The target is a bacterial BrnT family toxin.

Target sequence: MIKFDWDPAKAASNLRKHGVSFEEAKSVFYDEFAIQFYDASHSSDEERFLMLGMSSGAHLLLVCHCERDSGGVIRIISARKATQHESSFYGQ

Starting nanobody, numbered sequentially along its chain: EVQLVESGGGQVETGGSLRLSCQASGSIESYNAMAWFRQRPGKEREFVATINIGTGSTTYGSSVKGRFTISRDNAKSTVYLQMNSLKPEDTAVYYCYAFSFEDYSWGQGTQVTVSS

Predicted complex (target, then binder):
């Protein structure tokens, strides 16, 4: 089972700004077809990644995250719906 | 604001090859992925190829797999599309595309014309 955490204030802000809950966002990490990208622009003090994958709500999401405890915990930082062109990367 | 400039388009015969370049005004390492799309006459833009900037992993559209190769040169801030075994249906304007979580950019496009 994958363990998740996040800042509750960031989760609330993300839901207001992007319309995506972090509860839905974590479901993306169970998508076996999800694609991960390294986020070099935000990886100065810890490595950040983007995960493009299908959520439990049948939305394709882009989820910004980092890994803690040697990959034992995924911290969700931001999430939004993928754009039409970003969707082209998925399932290719 | 990063600007993307494509080059290398032109006219070529069926079976021929072309290499497209996409020069970024800044470091491509700031993007999560870079890609090529194309727009054939009367059609919507369609996915051609992408490279995951962090991993180097590549993915291709089914109509070009095995014939096209995307690659990059981080030192030159450039992404390439090597197009081999070209067919008339590859005739299109080819666009460079770059994305990150917060932003994305399109190039202005370069015309590729494949004559029979």

All structures and outcomes here are computed predictions, and none has been confirmed by experiment.

Q: Phe99, in the binder's CDR3, rests against the target's Phe37, Glu86 and Phe89. What does Phe99Ile do?

A: The modelled interaction gets much weaker than in the parent, here the starting design. The mutant has no reliable placement on the target. Isoleucine is hydrophobic too, but probably cannot stand in for a flat ring among aromatic neighbours.

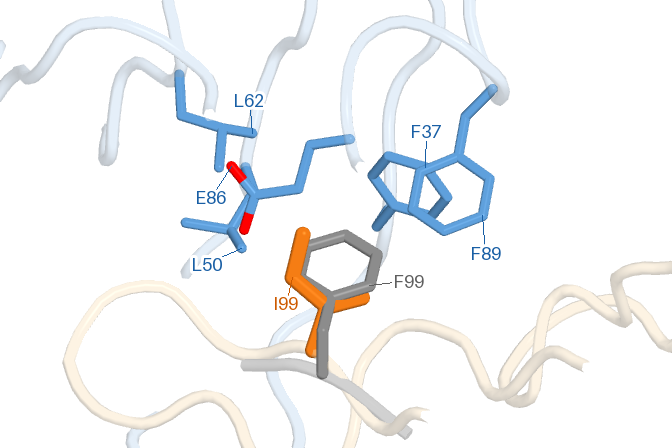
Phe99Ile near target Phe37, Glu86 and Phe89, with the old side chain gray, the new one orange and target residues blue. The close-ups each come from a single predicted structure, whose polar contacts are dashed; the text goes by what most predictions agree on, which may be fewer bonds.

Q: Ser100 in CDR3 only grazes the target's Arg80 and Glu86. How does Ser100Tyr fare?

A: The predicted effect is negative. The mutant's position on the target is uncertain, so contacts offer no explanation, though a bulky ring may disturb the loop.

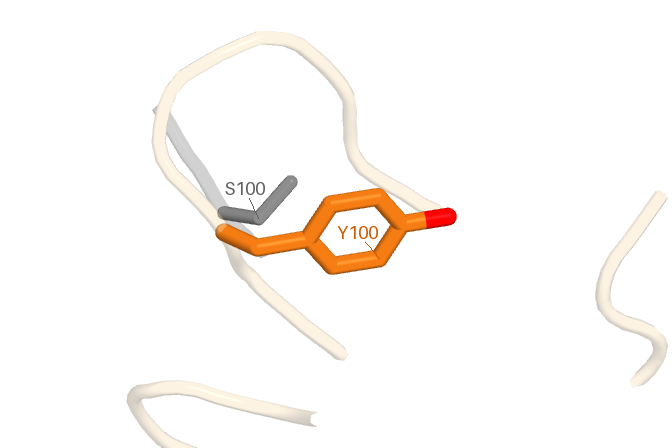
Ser100Tyr, with no target residue close enough to draw.

Q: Tyr97 in CDR3 lies against His85 and Phe89 on a target helix. What happens with Tyr97Arg?

A: The modelled interface deteriorates sharply, and no dependable binding arrangement emerges. A flexible, charged side chain is probably a poor match for these rings.

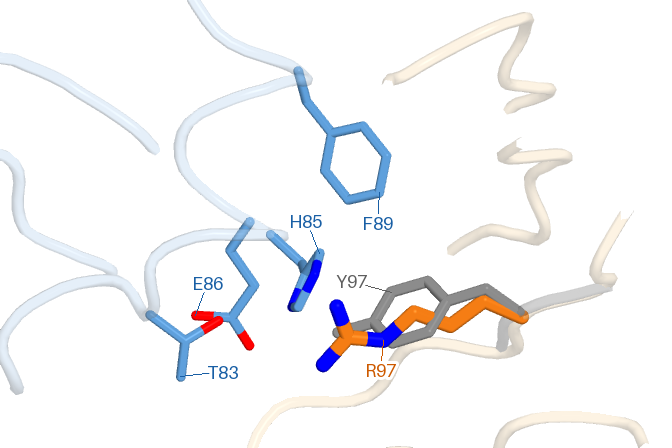
Tyr97Arg laid onto the parent's pose, near target His85, Glu86 and Phe89.

Q: What about Ser100Thr, where the binder's serine skims the target's Arg80 and Glu86?

A: This mutant is predicted to bind more tightly and becomes the parent. Threonine makes the same faint contacts, and binder Glu102 loses its hydrogen bond to target His42, so the contacts do not explain the gain. A small, branched side chain may steady the loop.

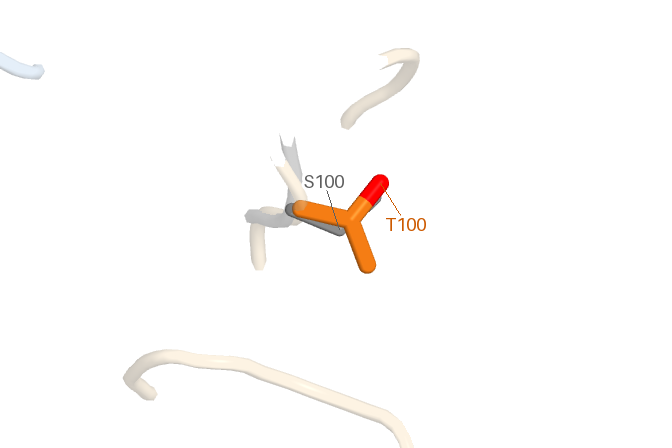
Ser100Thr, with no target residue within drawing range.

Q: Tyr104 in CDR3 has no consistent contact with the target. What does Tyr104Glu bring?

A: The predicted effect is neutral, and the parent stays. The glutamate just brushes the target's Thr83 and His85, apparently too lightly to matter.

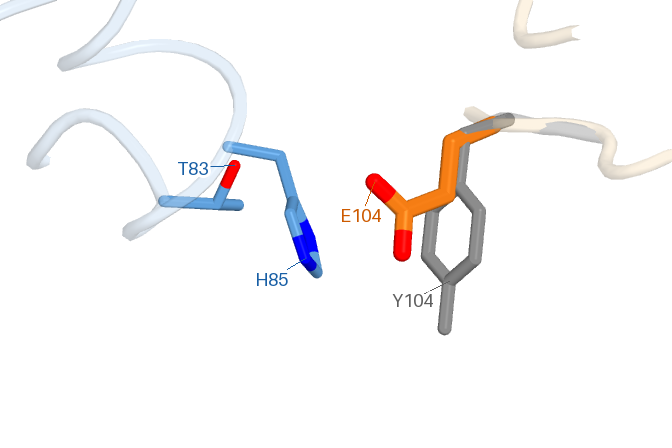
Tyr104Glu beside target Thr83 and His85.

Q: Asn32 in CDR1 touches the target's Phe37 and Leu50 and hydrogen-bonds to the backbone of its Tyr38. What follows from Asn32Ala?

A: The modelled interface improves, and this replacement is carried forward alongside Thr100. Alanine keeps only the contact with target Phe37. A small nonpolar group may suit this hydrophobic spot better than an amide, which is costly to strip of water.

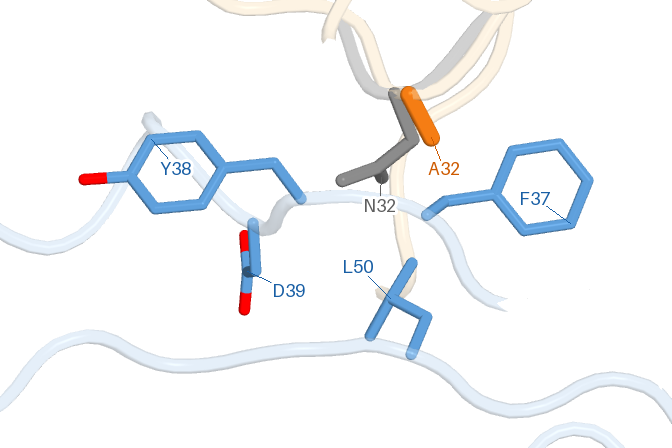
Asn32Ala with target Phe37, Tyr38 and Leu50.

Q: Gly54 in CDR2 sits at the fringe of the target's Tyr38. How does Gly54Asn compare with the parent?

A: It is predicted to bind more weakly. Asparagine makes fuller contact with that tyrosine, which does not account for the loss. The loop may need glycine's backbone freedom.

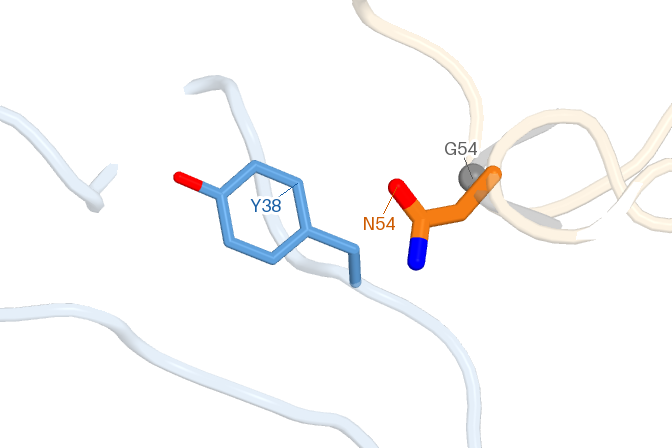
Gly54Asn next to target Tyr38.

Q: Phe101 in CDR3 nestles among the target's Leu50, Leu62, Cys64, Ser78, Ala79 and Arg80, and its backbone hydrogen-bonds to that arginine. What does Phe101Leu do?

A: The predicted effect is strongly negative. Leucine reaches only Leu50 and Cys64 on the target, and the backbone bond disappears. Binder Thr55 picks up a contact with target Tyr38, but this seems little compensation for an underfilled pocket.

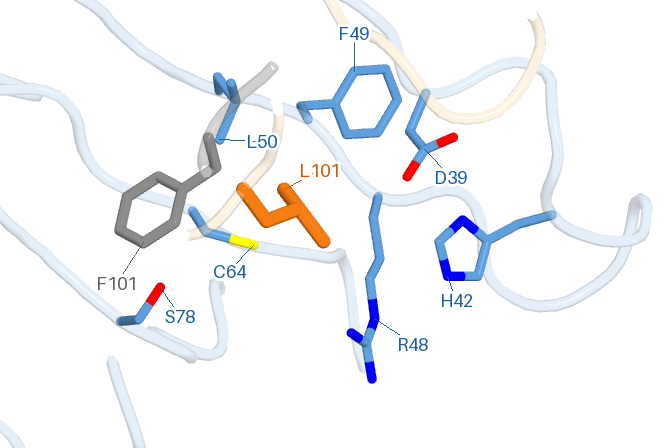
Phe101Leu with target residues including Leu50, Cys64 and Ser78.

Q: The parent now carries Ala32, and its Tyr104 still has no steady partner on the target. What does Tyr104Glu do in this setting?

A: The modelled interaction gets stronger, and the mutant becomes the parent. Glu104 lies against target Thr83 and hydrogen-bonds to it, which apparently outweighs the like charge of target Glu86 nearby. The same replacement was neutral before Ala32, so its value may depend on small shifts in how the binder sits.

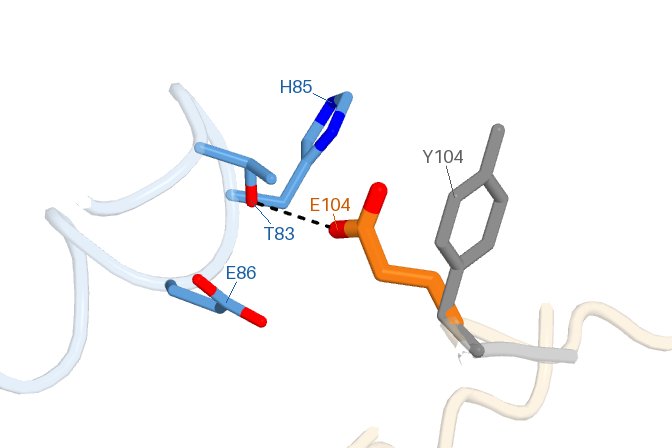
Tyr104Glu with target Thr83, His85 and Glu86.

Q: What comes of Phe101Asp, at the binder ring that fills the pocket around the target's Leu50, Leu62 and Cys64?

A: Binding is predicted to be far weaker. Aspartate keeps the backbone bond to target Arg80 and adds a hydrogen bond to His42, but of the pocket packing only Leu50 remains. It also approaches the target's negative Asp39. Polar bonds seem unable to replace the buried ring.

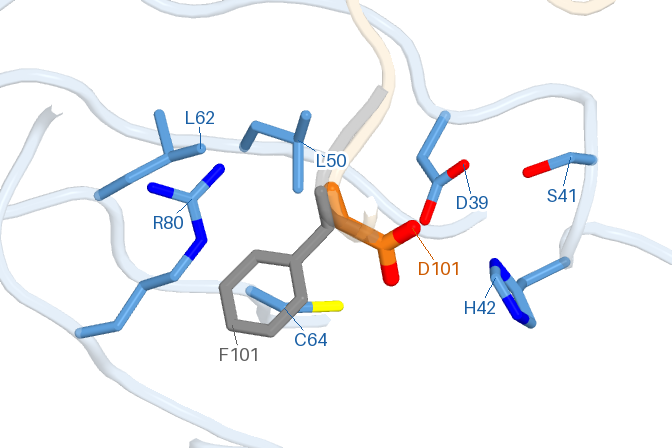
Phe101Asp with target residues including Asp39, His42, Leu50 and Arg80.

Q: And Phe101Val, in that same pocket on the target's strands?

A: The modelled interface deteriorates greatly. Valine touches only target Leu50 and loses the backbone bond to Arg80. Together with leucine, this suggests that the pocket needs the ring's size and shape as well as its hydrophobicity.

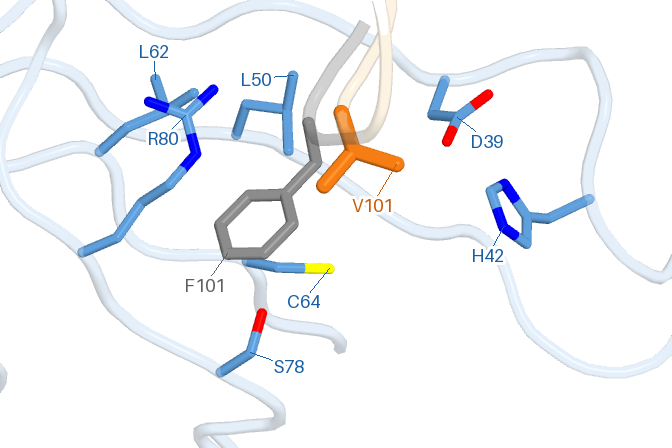
Phe101Val with target residues including Leu50, Leu62, Cys64 and Arg80.

Q: How does Tyr97Asn affect the binder position that leans on the target's His85 and Phe89?

A: The modelled interaction gets much weaker. Asparagine scarcely reaches target Phe89 and no longer meets His85, while binder Glu104 loses its hold on target Thr83. The short amide probably leaves a gap against the helix.

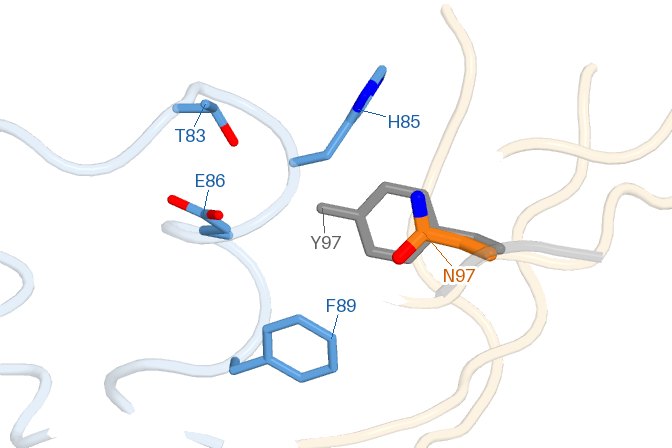
Tyr97Asn near target Thr83, His85 and Phe89.

Q: Tyr97Gln puts a longer amide in place of the ring touching the target's His85 and Phe89. What is the result?

A: The predicted effect is strongly negative. Glutamine also makes only glancing contact with target Phe89, and binder Glu104 again lets go of target Thr83. Extra length does not appear to substitute for an aromatic face.

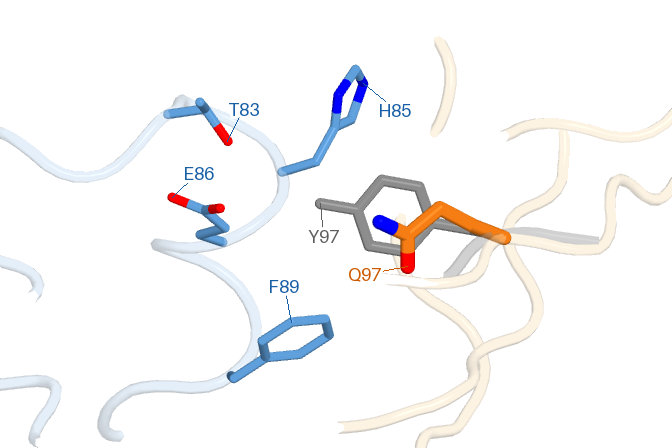
Tyr97Gln near target Thr83, His85 and Phe89.

Q: Ser30 in CDR1 lightly touches Ala40 and Ser41 in a target loop. What does Ser30Arg do?

A: Predicted binding is essentially unchanged, so the parent keeps its serine. Arginine makes the same marginal contacts and probably points mostly into solvent.

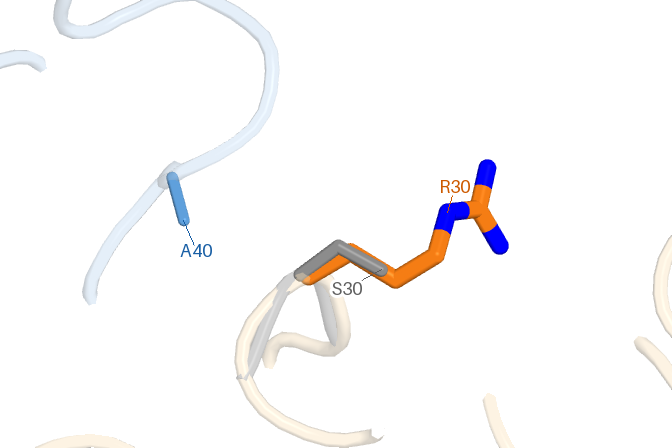
Ser30Arg beside target Ala40.

Q: Thr50 in CDR2 sits against the target's Phe89. How does Thr50Ile fare?

A: The modelled interface is about as good as before, and the replacement is not kept. Isoleucine still meets target Phe89, but binder Phe37 loses target Ser88 and binder Glu104 loses target Thr83. Those losses may cancel any benefit from a more hydrophobic side chain.

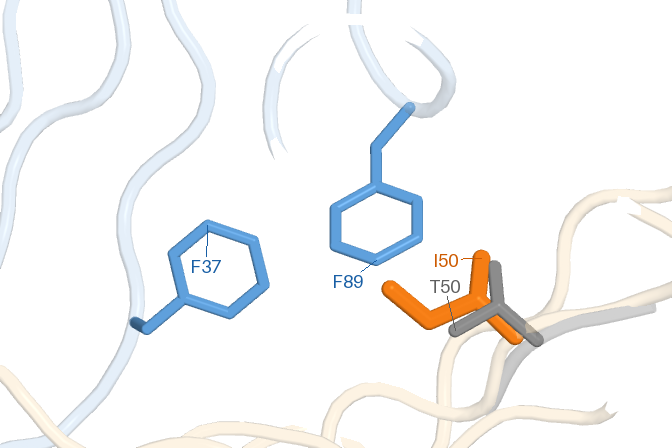
Thr50Ile with target Phe37 and Phe89.

Q: In the current parent, Phe99 contacts the target's Phe37, Leu62, Glu86 and Phe89. What happens with Phe99Trp?

A: This mutant is predicted to bind much more weakly. Tryptophan keeps those partners, adds target Leu50 and hydrogen-bonds to Glu86. Around it, however, binder Ala33 takes over from Ala35 against target Phe89, binder Phe37 loses target Ser88, and binder Tyr97 loses target His85. The larger ring probably pushes the helix out of its snug fit.

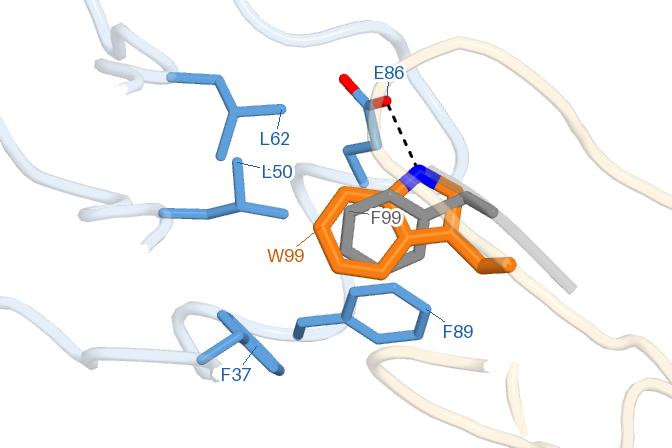
Phe99Trp with target Phe37, Leu50, Leu62, Glu86 and Phe89.

Q: Tyr97 still rests on the target's His85 and Phe89. What does Tyr97Arg do now that the parent has Ala32, Thr100 and Glu104?

A: The modelled interface again deteriorates sharply. Arginine forms a salt bridge with target Glu86 but gives up the tyrosine's contacts. Binder Ser30 and Ala33 gain contacts with target Ser41 and Phe89, respectively, while binder Phe47 loses target Phe89 and binder Asn52 loses its bond to the target backbone. The charge pair seems a poor trade for aromatic packing.

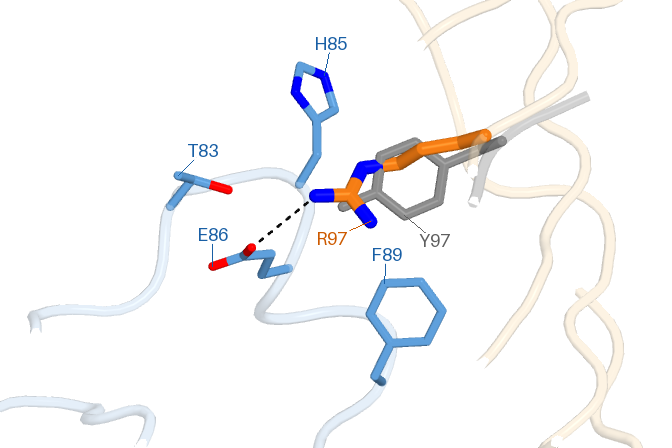
Tyr97Arg with target His85, Glu86 and Phe89.

Q: Asn52 in CDR2 hydrogen-bonds to the backbone of the target's Gln36 and touches its Phe37. What does Asn52Val do?

A: The modelled interaction gets weaker. Valine keeps the contact with target Phe37, but its side chain cannot hydrogen-bond to the strand, which is the likely cost. Binder Glu104 also stops nestling against target Thr83.

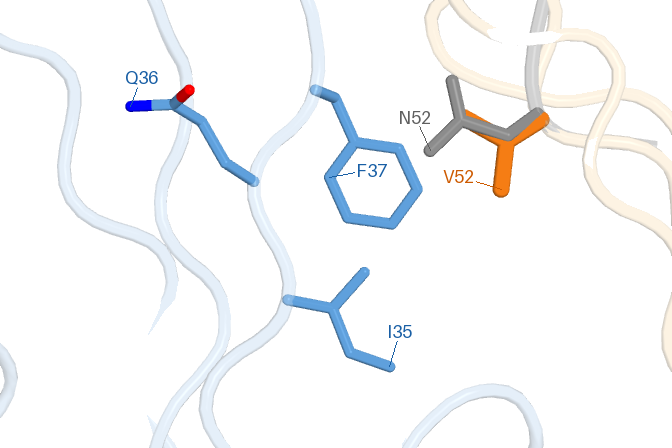
Asn52Val with target Ile35, Gln36 and Phe37.

The best design overall carries Asn32Ala, Ser100Thr and Tyr104Glu. It has a confidently modelled interface and is predicted to bind far more tightly than the starting nanobody.

Final sequence: EVQLVESGGGQVETGGSLRLSCQASGSIESYAAMAWFRQRPGKEREFVATINIGTGSTTYGSSVKGRFTISRDNAKSTVYLQMNSLKPEDTAVYYCYAFTFEDESWGQGTQVTVSS

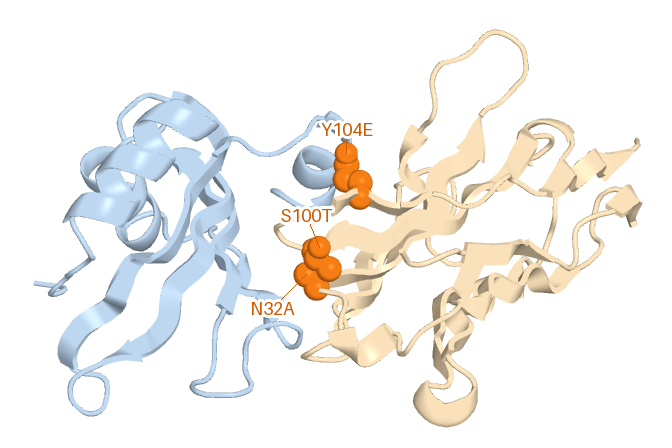
The final complex, with the target pale blue, the binder pale orange and the changed side chains as orange spheres.

Q: What does this target want from a binder?

A: The predictions favor an aromatic core in CDR3. Binder Tyr97 lies on the target helix at His85 and Phe89, binder Phe99 sits between that helix and target Phe37, and binder Phe101 fills the pocket lined by target Leu50, Leu62 and Cys64. The binder's framework residues Phe37, Phe47 and Trp106 also cover the helix, though they were not varied.

Around this core, the predictions favor alanine at binder position 32, glycine at 54 and threonine at 100, with Asn52 bonding to the target's Gln36 backbone and Glu104 to its Thr83. Binder positions 30 and 50 tolerate the replacements tried. The changes to avoid are aliphatic, polar or charged substitutes for the core rings, and oversized rings at 99 or 100. A new hydrogen bond or salt bridge is not expected to help when it costs the core its fit.